The target is a CoA-binding domain-containing protein from an Ignavibacteriales bacterium.

Target sequence: MRSYMKTVSKAQIDNFMSQKKIAIVGFSRNPKDFTRNLSKDLSVRGYELYPVNPNANEIEGKKCYSNVNSIEDEINAAMIFTKGETLSANLDEAVNKGIKNIWLNFDQKFSSDVITKIEKYEKQGTNVIHGFCPYMFIEDPQFFHKAHRFFKKLFGSFPG

Starting minibinder sequence: SRRALVRAMYEAFMMREGEYNRMKREGAPEAELRAVYAEMNMMIIATLEEARIALEEERRARQ

The predicted pose of the binder on its target:
């Protein structure tokens, strides 16, 4: 069986995770959605997030961008959770804005158009991550230690 | 009560963490380990958010 795309390396993932400003393209209006939970996890770990959804100007009182081009801050990382032709267009938009680190949702087979674009943009120097859930690589052992300390205090004896 | 819910969520996280550590000791495939680690991340963030809400409710109730 032939492989159509390169295996994503640890170095590629590390390079992405070193970016502190991340656009979340396809940011859901549903507060229980994966993009919402992931964004909260990244935010508590010090990442600055730029939610992108063309169908909302604001989500939970925070600005939501209509597209990556409307983000005025310098940004070099995007996670793209849209599908199909929307995904294809969003990938072009991110690359055209100069975003060098792009994480595509692990959740799907890509169309041949998207596969072709991934290969093209990788050849041009874009770091494209696919086939992996971002949660697999949020490695912060200090965070788990801090969480354990917090809950031990919350449920333990209270000093008088 | 919300504190009881938070405790249950934290205990579930600790059980999953224990499973992760056992799988790691036993040499489980890296893909399986990373999938469980992703689940742990999702669990603990949800638990911390629920704890934040519980503490805010308690702070308001102390009026």
């Amino acid at each position: 069986m032939r492989s159509y795309m390169k295996t994503v390396s640890k170095a590629q993932i590390d390079n992405f995770m070193s970016q502190k400003k991340i656009a979340i393209v396809g940011f859901s209006r549903n507060p229980k959605d994966f993009t919402r939970n992931l964004s909260k996890d990244l935010s508590v770990r010090g990442y600055e997030l730029y939610p992108v959804n063309p169908n909302a100007n604001e989500i939970e009182g925070k600005k939501c961008y209509s597209n990556v081009n409307s983000i005025e801050d310098e940004i070099n990382a995007a996670m793209i959770f849209t599908k199909g032709e929307t995904l294809s267009a969003n990938l072009d938009e991110a690359v055209n804005k100069g975003i060098k680190n792009i994480w595509l949702n692990f959740d799907q087979k890509f169309s041949s158009d998207v596969i072709t674009k991934i290969e093209k943009y990788e050849k041009q120097g874009t770091n494209v991550i696919h086939g992996f859930c971002p949660y697999m690589f949020i490695e912060d052992p200090q965070f788990f230690h801090k969480a354990h300390r917090f809950f031990k205090k919350l449920f333990g004896s209270f000093p008088g | 009560s919300r504190r009881a819910l938070v405790r249950a969520m934290y205990e579930a996280f600790m059980m999953r963490e224990g499973e992760y550590n056992r799988m790691k000791r036993e040499g489980a495939p890296e893909a399986e380990l990373r999938a469980v680690y992703a689940e742990m991340n999702m669990m603990i963030i949800a638990t911390l958010e629920e704890a934040r809400i519980a503490l805010e409710e308690e702070r308001r109730a102390r009026q």

All structures and binding effects here are model predictions, and experiments might show something different.

## Mutant 1

With the starting binder as the baseline, what does E to I at position 17 do?

Prediction: The mutant underperforms in silico. E17, on the binder's first helix, rests against the target's H148 and hydrogen-bonds to it. Isoleucine's side chain cannot form that bond, which may be why no reliable binding pose emerges. E17 stays.

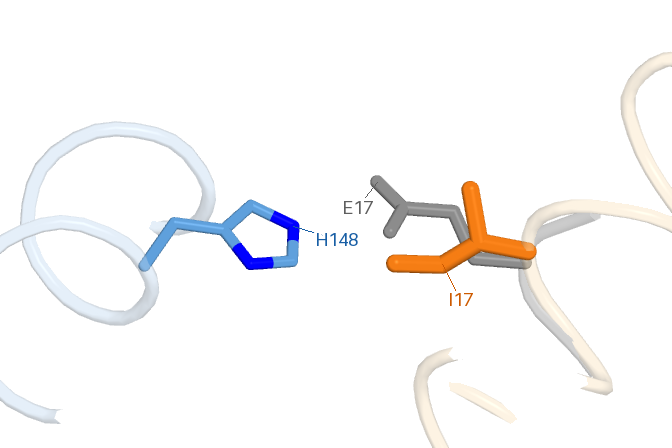
E to I at position 17 beside target H148, with the old side chain gray, the new one orange and the target blue. In every panel, a dashed line is a polar contact in that particular model; the text counts only contacts that most of the models share.

## Mutant 2

What follows from Y to F at position 37 together with N to L at position 41?

Prediction: The pair underperforms the baseline in silico and is dropped. On the binder's second helix, Y37 contacts target E139 and F144, while N41 hydrogen-bonds to the target backbone at Y135 and I138. The mutant cannot be placed with confidence. Both substitutions remove polar groups, and losing the backbone bonds is a plausible cost, but their effects cannot be separated.

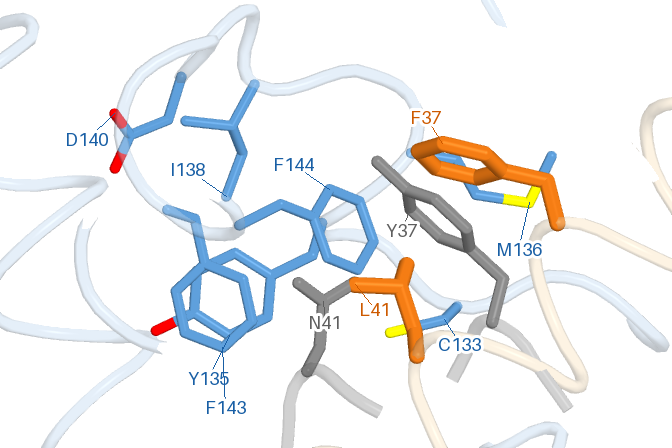
Y to F at position 37 and N to L at position 41, with target Y135, I138 and F144.

## Mutant 3

How does L to S at position 48 fare?

Prediction: In silico, it underperforms. L48, on the binder's second helix, lies against target F143, F150 and F151. Small, polar serine is probably a poor partner for these greasy rings, and the mutant's pose is uncertain. Leucine is retained.

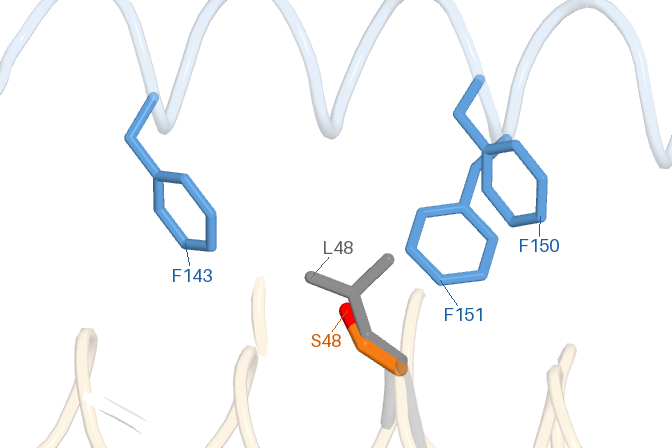
L to S at position 48, with target F143, F150 and F151.

## Mutant 4

What is the effect of A to Q at position 31?

Prediction: The mutant roughly matches the baseline in silico. A31, on the binder's second helix, only grazes target M136, and glutamine just brushes M136 and F132. Elsewhere, binder E17 loses its packing against target H148. Position 31 seems too peripheral for this change to matter, and the substitution is not kept.

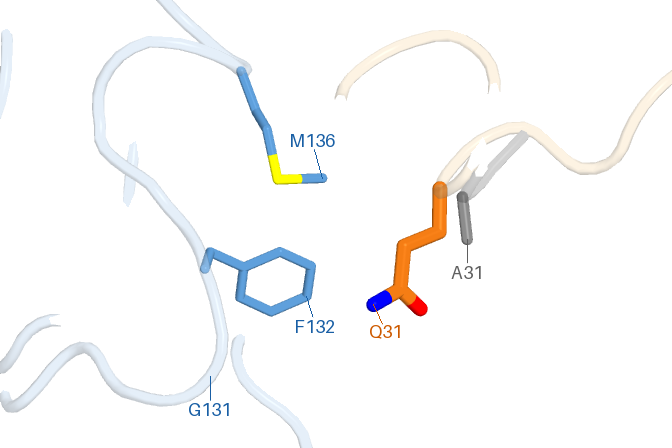
A to Q at position 31, with target G131, F132 and M136.

## Mutant 5

What happens with F to L at position 13?

Prediction: Leucine underperforms phenylalanine in silico. F13, on the binder's first helix, sits against target F144 and H148, whereas the mutant has no dependable pose. Leucine is also hydrophobic, so the ring's size or flat face may be what counts. The baseline stands.

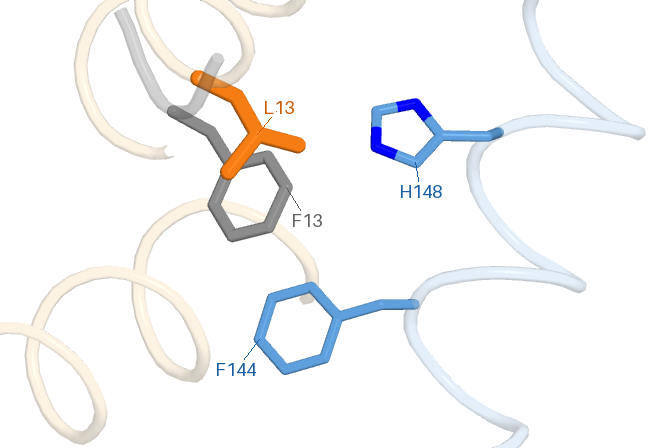
F to L at position 13, with target F144 and H148.

## Mutant 6

How does Y to E at position 37 compare?

Prediction: It underperforms in silico and is set aside. Binder Y37 lies against target E139 and F144. Glutamate would take away the aromatic surface and bring a negative charge near E139. Either could hurt, though there is no trustworthy mutant pose to check.

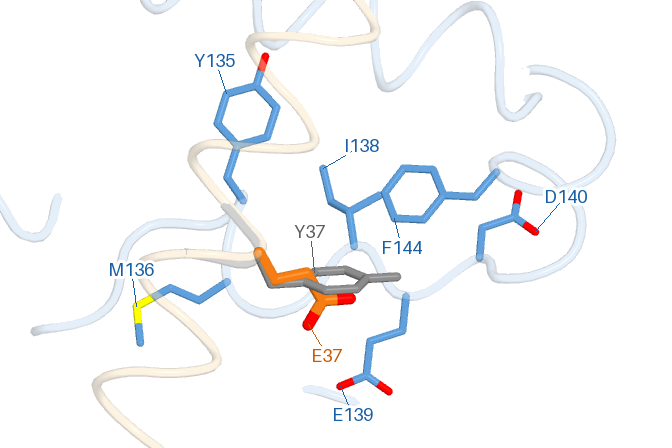
Y to E at position 37, with target E139, D140 and F144.

## Mutant 7

What comes of R to D at position 7 plus N to W at position 41?

Prediction: This mutant outperforms the baseline in silico. On the binder's first helix, R7 leaned on target F155, which D7 hardly reaches. Binder W41 keeps the hydrogen bond to the backbone of target Y135, loses the one to I138, and contacts Y135, M136 and F143, where asparagine met Y135 and F144.

The binder also shifts. Its F13 gains target F143 and A147, and its E17 gains F144, while its R3 leaves L154 and its R34 loses a hydrogen bond to the M136 backbone. Tryptophan's broad ring may suit this hydrophobic patch, but neither substitution can be credited alone. Both enter the new baseline.

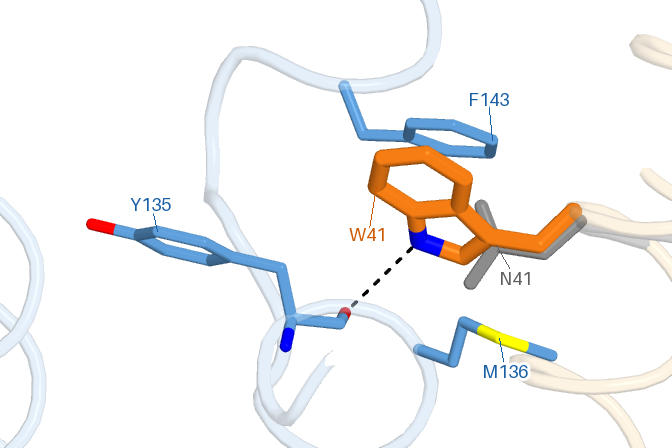
N to W at position 41, with target Y135, M136 and F143.

## Mutant 8

What does Y to V at position 10 change?

Prediction: Performance in silico is about level with the baseline. Y10, on the binder's first helix, hydrogen-bonds to target H148 and contacts H148 and F151. Valine instead meets F151 and F155. Binder F13 and M14 gain target F151 and binder M40 gains F143, while binder V6 loses F151 and F155 and F13 loses H148. The new packing may offset the losses. Y10 stays.

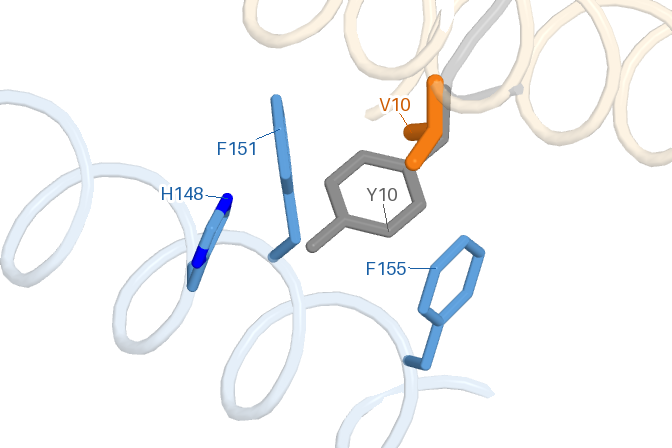
Y to V at position 10, with target H148, F151 and F155.

## Mutant 9

How does the binder respond to A to F at position 38?

Prediction: Phenylalanine outperforms alanine in silico. A38, on the binder's second helix, touches target M136 and F137, and F38 keeps both while reaching F132. Binder Y37 also gains target F137, although binder M14, W41 and M42 lose packing against H148, Y135 and M136, respectively. The larger ring probably covers hydrophobic surface that alanine leaves open. F38 joins the baseline.

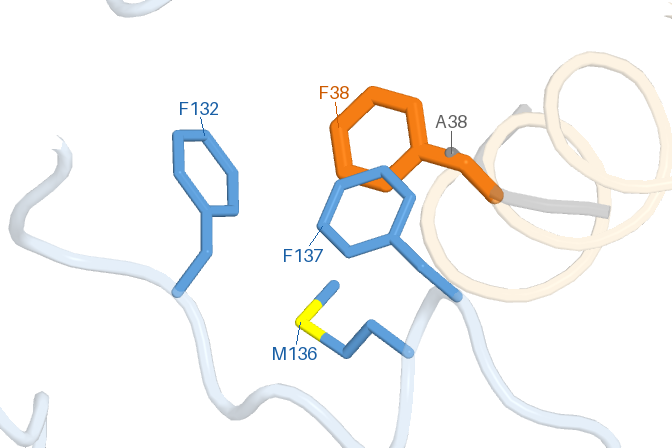
A to F at position 38, with target F132, M136 and F137.

## Mutant 10

What results from Y to V at position 37?

Prediction: The mutant underperforms by a wide margin in silico. Binder Y37 now spans target M136, F137, I138, E139 and F143, and hydrogen-bonds to the backbone of D140. Valine has neither the reach nor the hydroxyl, which likely explains why no convincing pose is found. Tyrosine remains.

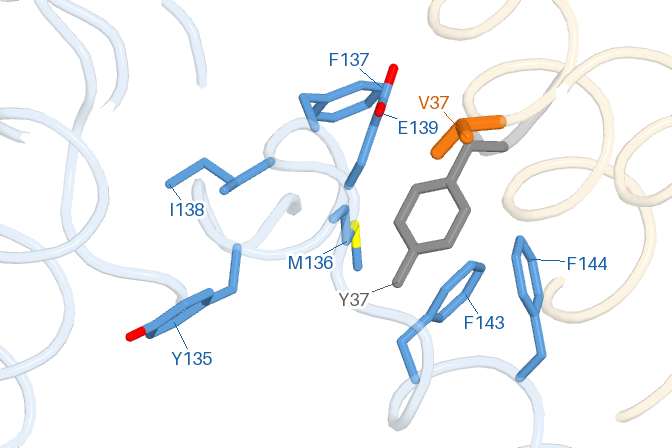
Y to V at position 37, with target M136, F137, I138, E139 and F143.

## Mutant 11

Where does N to H at position 21 leave the design?

Prediction: It outperforms the baseline in silico. N21, on the binder's first helix, has no consistent contact with the target, whereas histidine rests on target F144. Binder R3, V6 and M14 also pick up target F155, L154 and H148, respectively. The imidazole ring plausibly extends the interface by giving F144 another aromatic partner. H21 is carried forward.

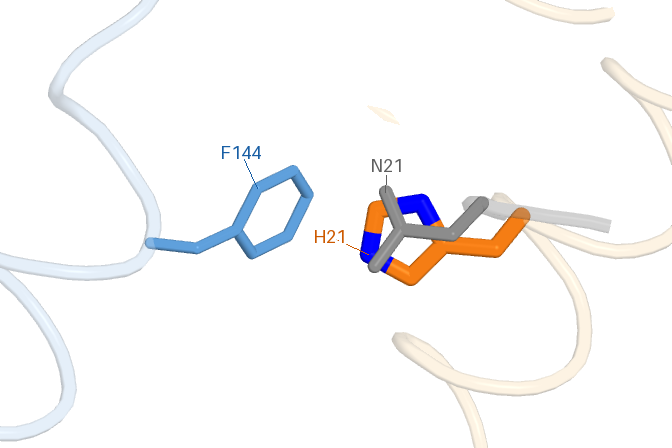
N to H at position 21, with target F144.

## Mutant 12

What about Y to L at position 10 combined with R to L at position 34?

Prediction: In silico the combination underperforms severely, and it is discarded. Binder Y10 hydrogen-bonds to target H148 and lies against H148, F151 and F155. R34, on the binder's second helix, forms a salt bridge with target D14 and contacts M17 and F137. Leucine can make neither polar interaction, and the mutant's placement is unresolved. Valine's tolerance at position 10 casts suspicion on the loss of R34, but that involved a different side chain and an earlier baseline.

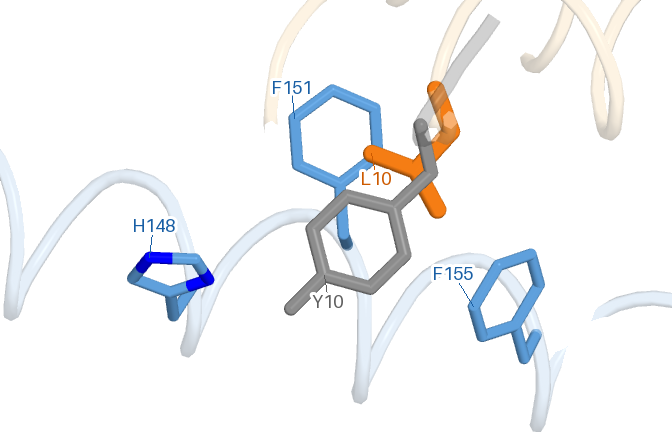
Y to L at position 10, with target H148, F151 and F155.

## Mutant 13

How does F to N at position 13 turn out?

Prediction: Asparagine greatly underperforms in silico. Binder F13 nestles among target F143, F144, A147 and F151, while N13 meets only H148, and the binder moves. Its R3 gains a hydrogen bond to the backbone of target P159, its E17 gains one to H145, and its Y10 reaches K152. However, Y10 and E17 both lose their bonds to H148, and binder V6 leaves L154. A small polar residue apparently cannot anchor the helix in this aromatic cluster. F13 stays.

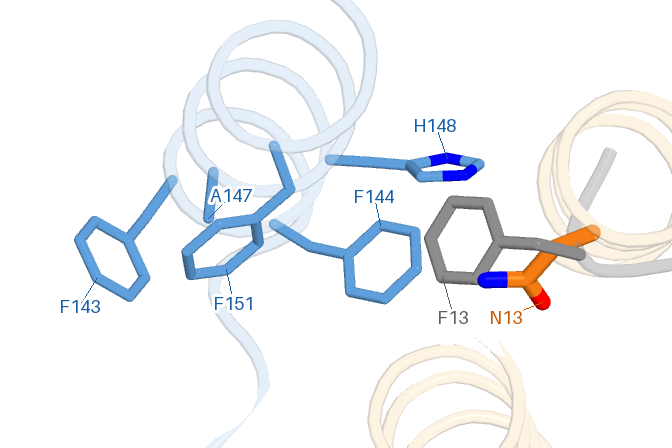
F to N at position 13, with target F143, F144, A147, H148 and F151.

## Mutant 14

What does F to V at position 13 give?

Prediction: This mutant underperforms heavily in silico and is not adopted. Valine is nonpolar but probably too short to span target F143, F144, A147 and F151 as phenylalanine does, and no clear pose emerges. As with leucine, hydrophobicity alone seems insufficient.

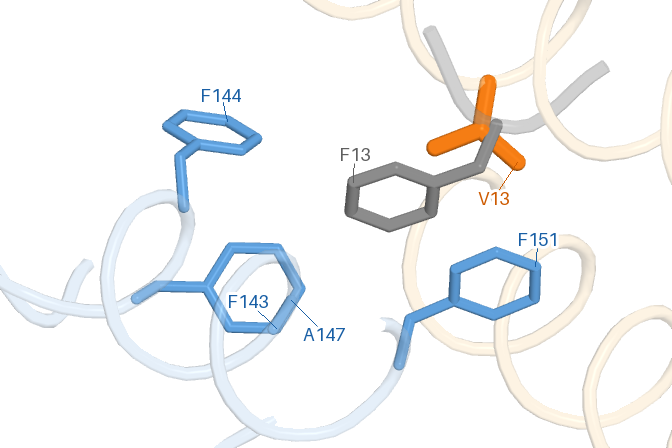
F to V at position 13, with target F143, F144, A147 and F151.

## Mutant 15

What is the outcome of E to D at position 17?

Prediction: Aspartate underperforms sharply in silico. Binder E17 contacts target F144 and H148 and hydrogen-bonds to the latter, while the mutant has no reliable placement. Aspartate keeps the charge but is one methylene shorter, so the carboxylate may need glutamate's full reach. The baseline is unchanged.

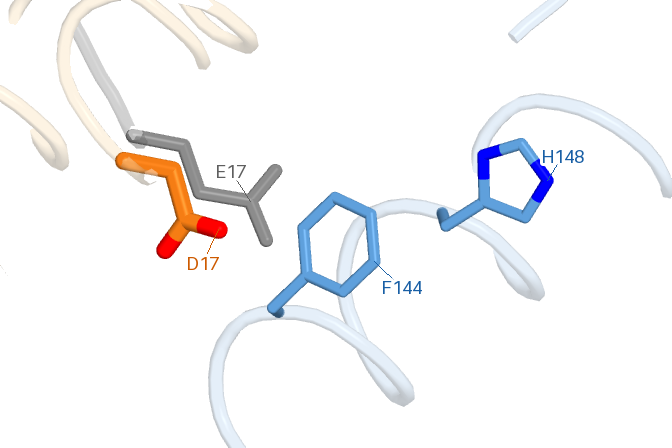
E to D at position 17, with target F144 and H148.

## Mutant 16

How do E to P at position 32 and I to N at position 45 fare together?

Prediction: They underperform the baseline in silico by a large margin, and neither is kept. On the binder's second helix, E32 forms a salt bridge with target K10, and I45 only skims target M136. Proline removes the charge and may distort the helix, while asparagine replaces a hydrophobic side chain with a polar one. With a doubtful pose and simultaneous substitutions, the cause stays open.

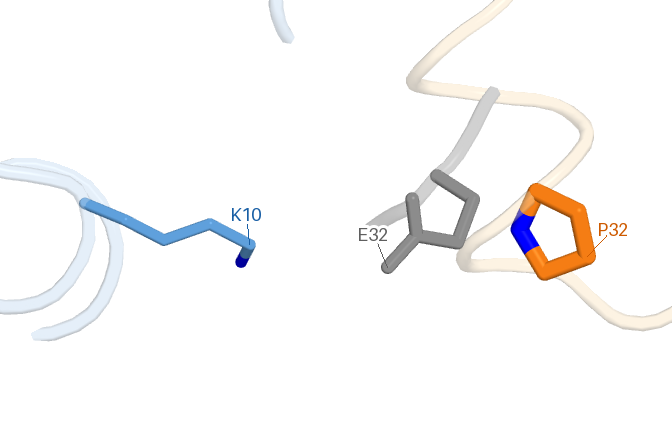
E to P at position 32, with target K10.

## What the target wants

The best design is mutant 11, which far outperforms the starting binder in silico and has a confidently predicted interface. It carries R to D at position 7, N to H at position 21, A to F at position 38 and N to W at position 41.

Final sequence: SRRALVDAMYEAFMMREGEYHRMKREGAPEAELRAVYFEMWMMIIATLEEARIALEEERRARQ

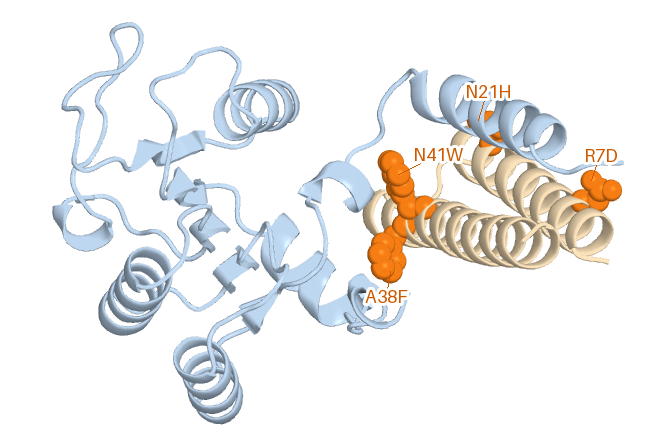
The final complex, with the target pale blue, the binder pale orange and side chains that differ from the start as orange spheres.

The predictions favor aromatic side chains against this target's phenylalanine-rich surface. Binder F13, among target F143, F144, A147 and F151, and binder Y37, along target M136 to D140, appear to be the anchors. Phenylalanine at position 38 and histidine at position 21 extend the packing. Tryptophan at position 41 fits the pattern, though it is tested only alongside D7.

Around these rings, the predictions favor glutamate at position 17 to reach target H148 and, at least in the starting pose, hydrophobic leucine at position 48. Binder E32 and R34 pair with target K10 and D14 and seem worth keeping, although neither is tested alone. Glutamine at position 31 and valine at position 10 make little difference. For predicted binding, avoid replacing the rings at positions 13 and 37, shortening or removing the acid at position 17, or putting a small polar residue at position 48.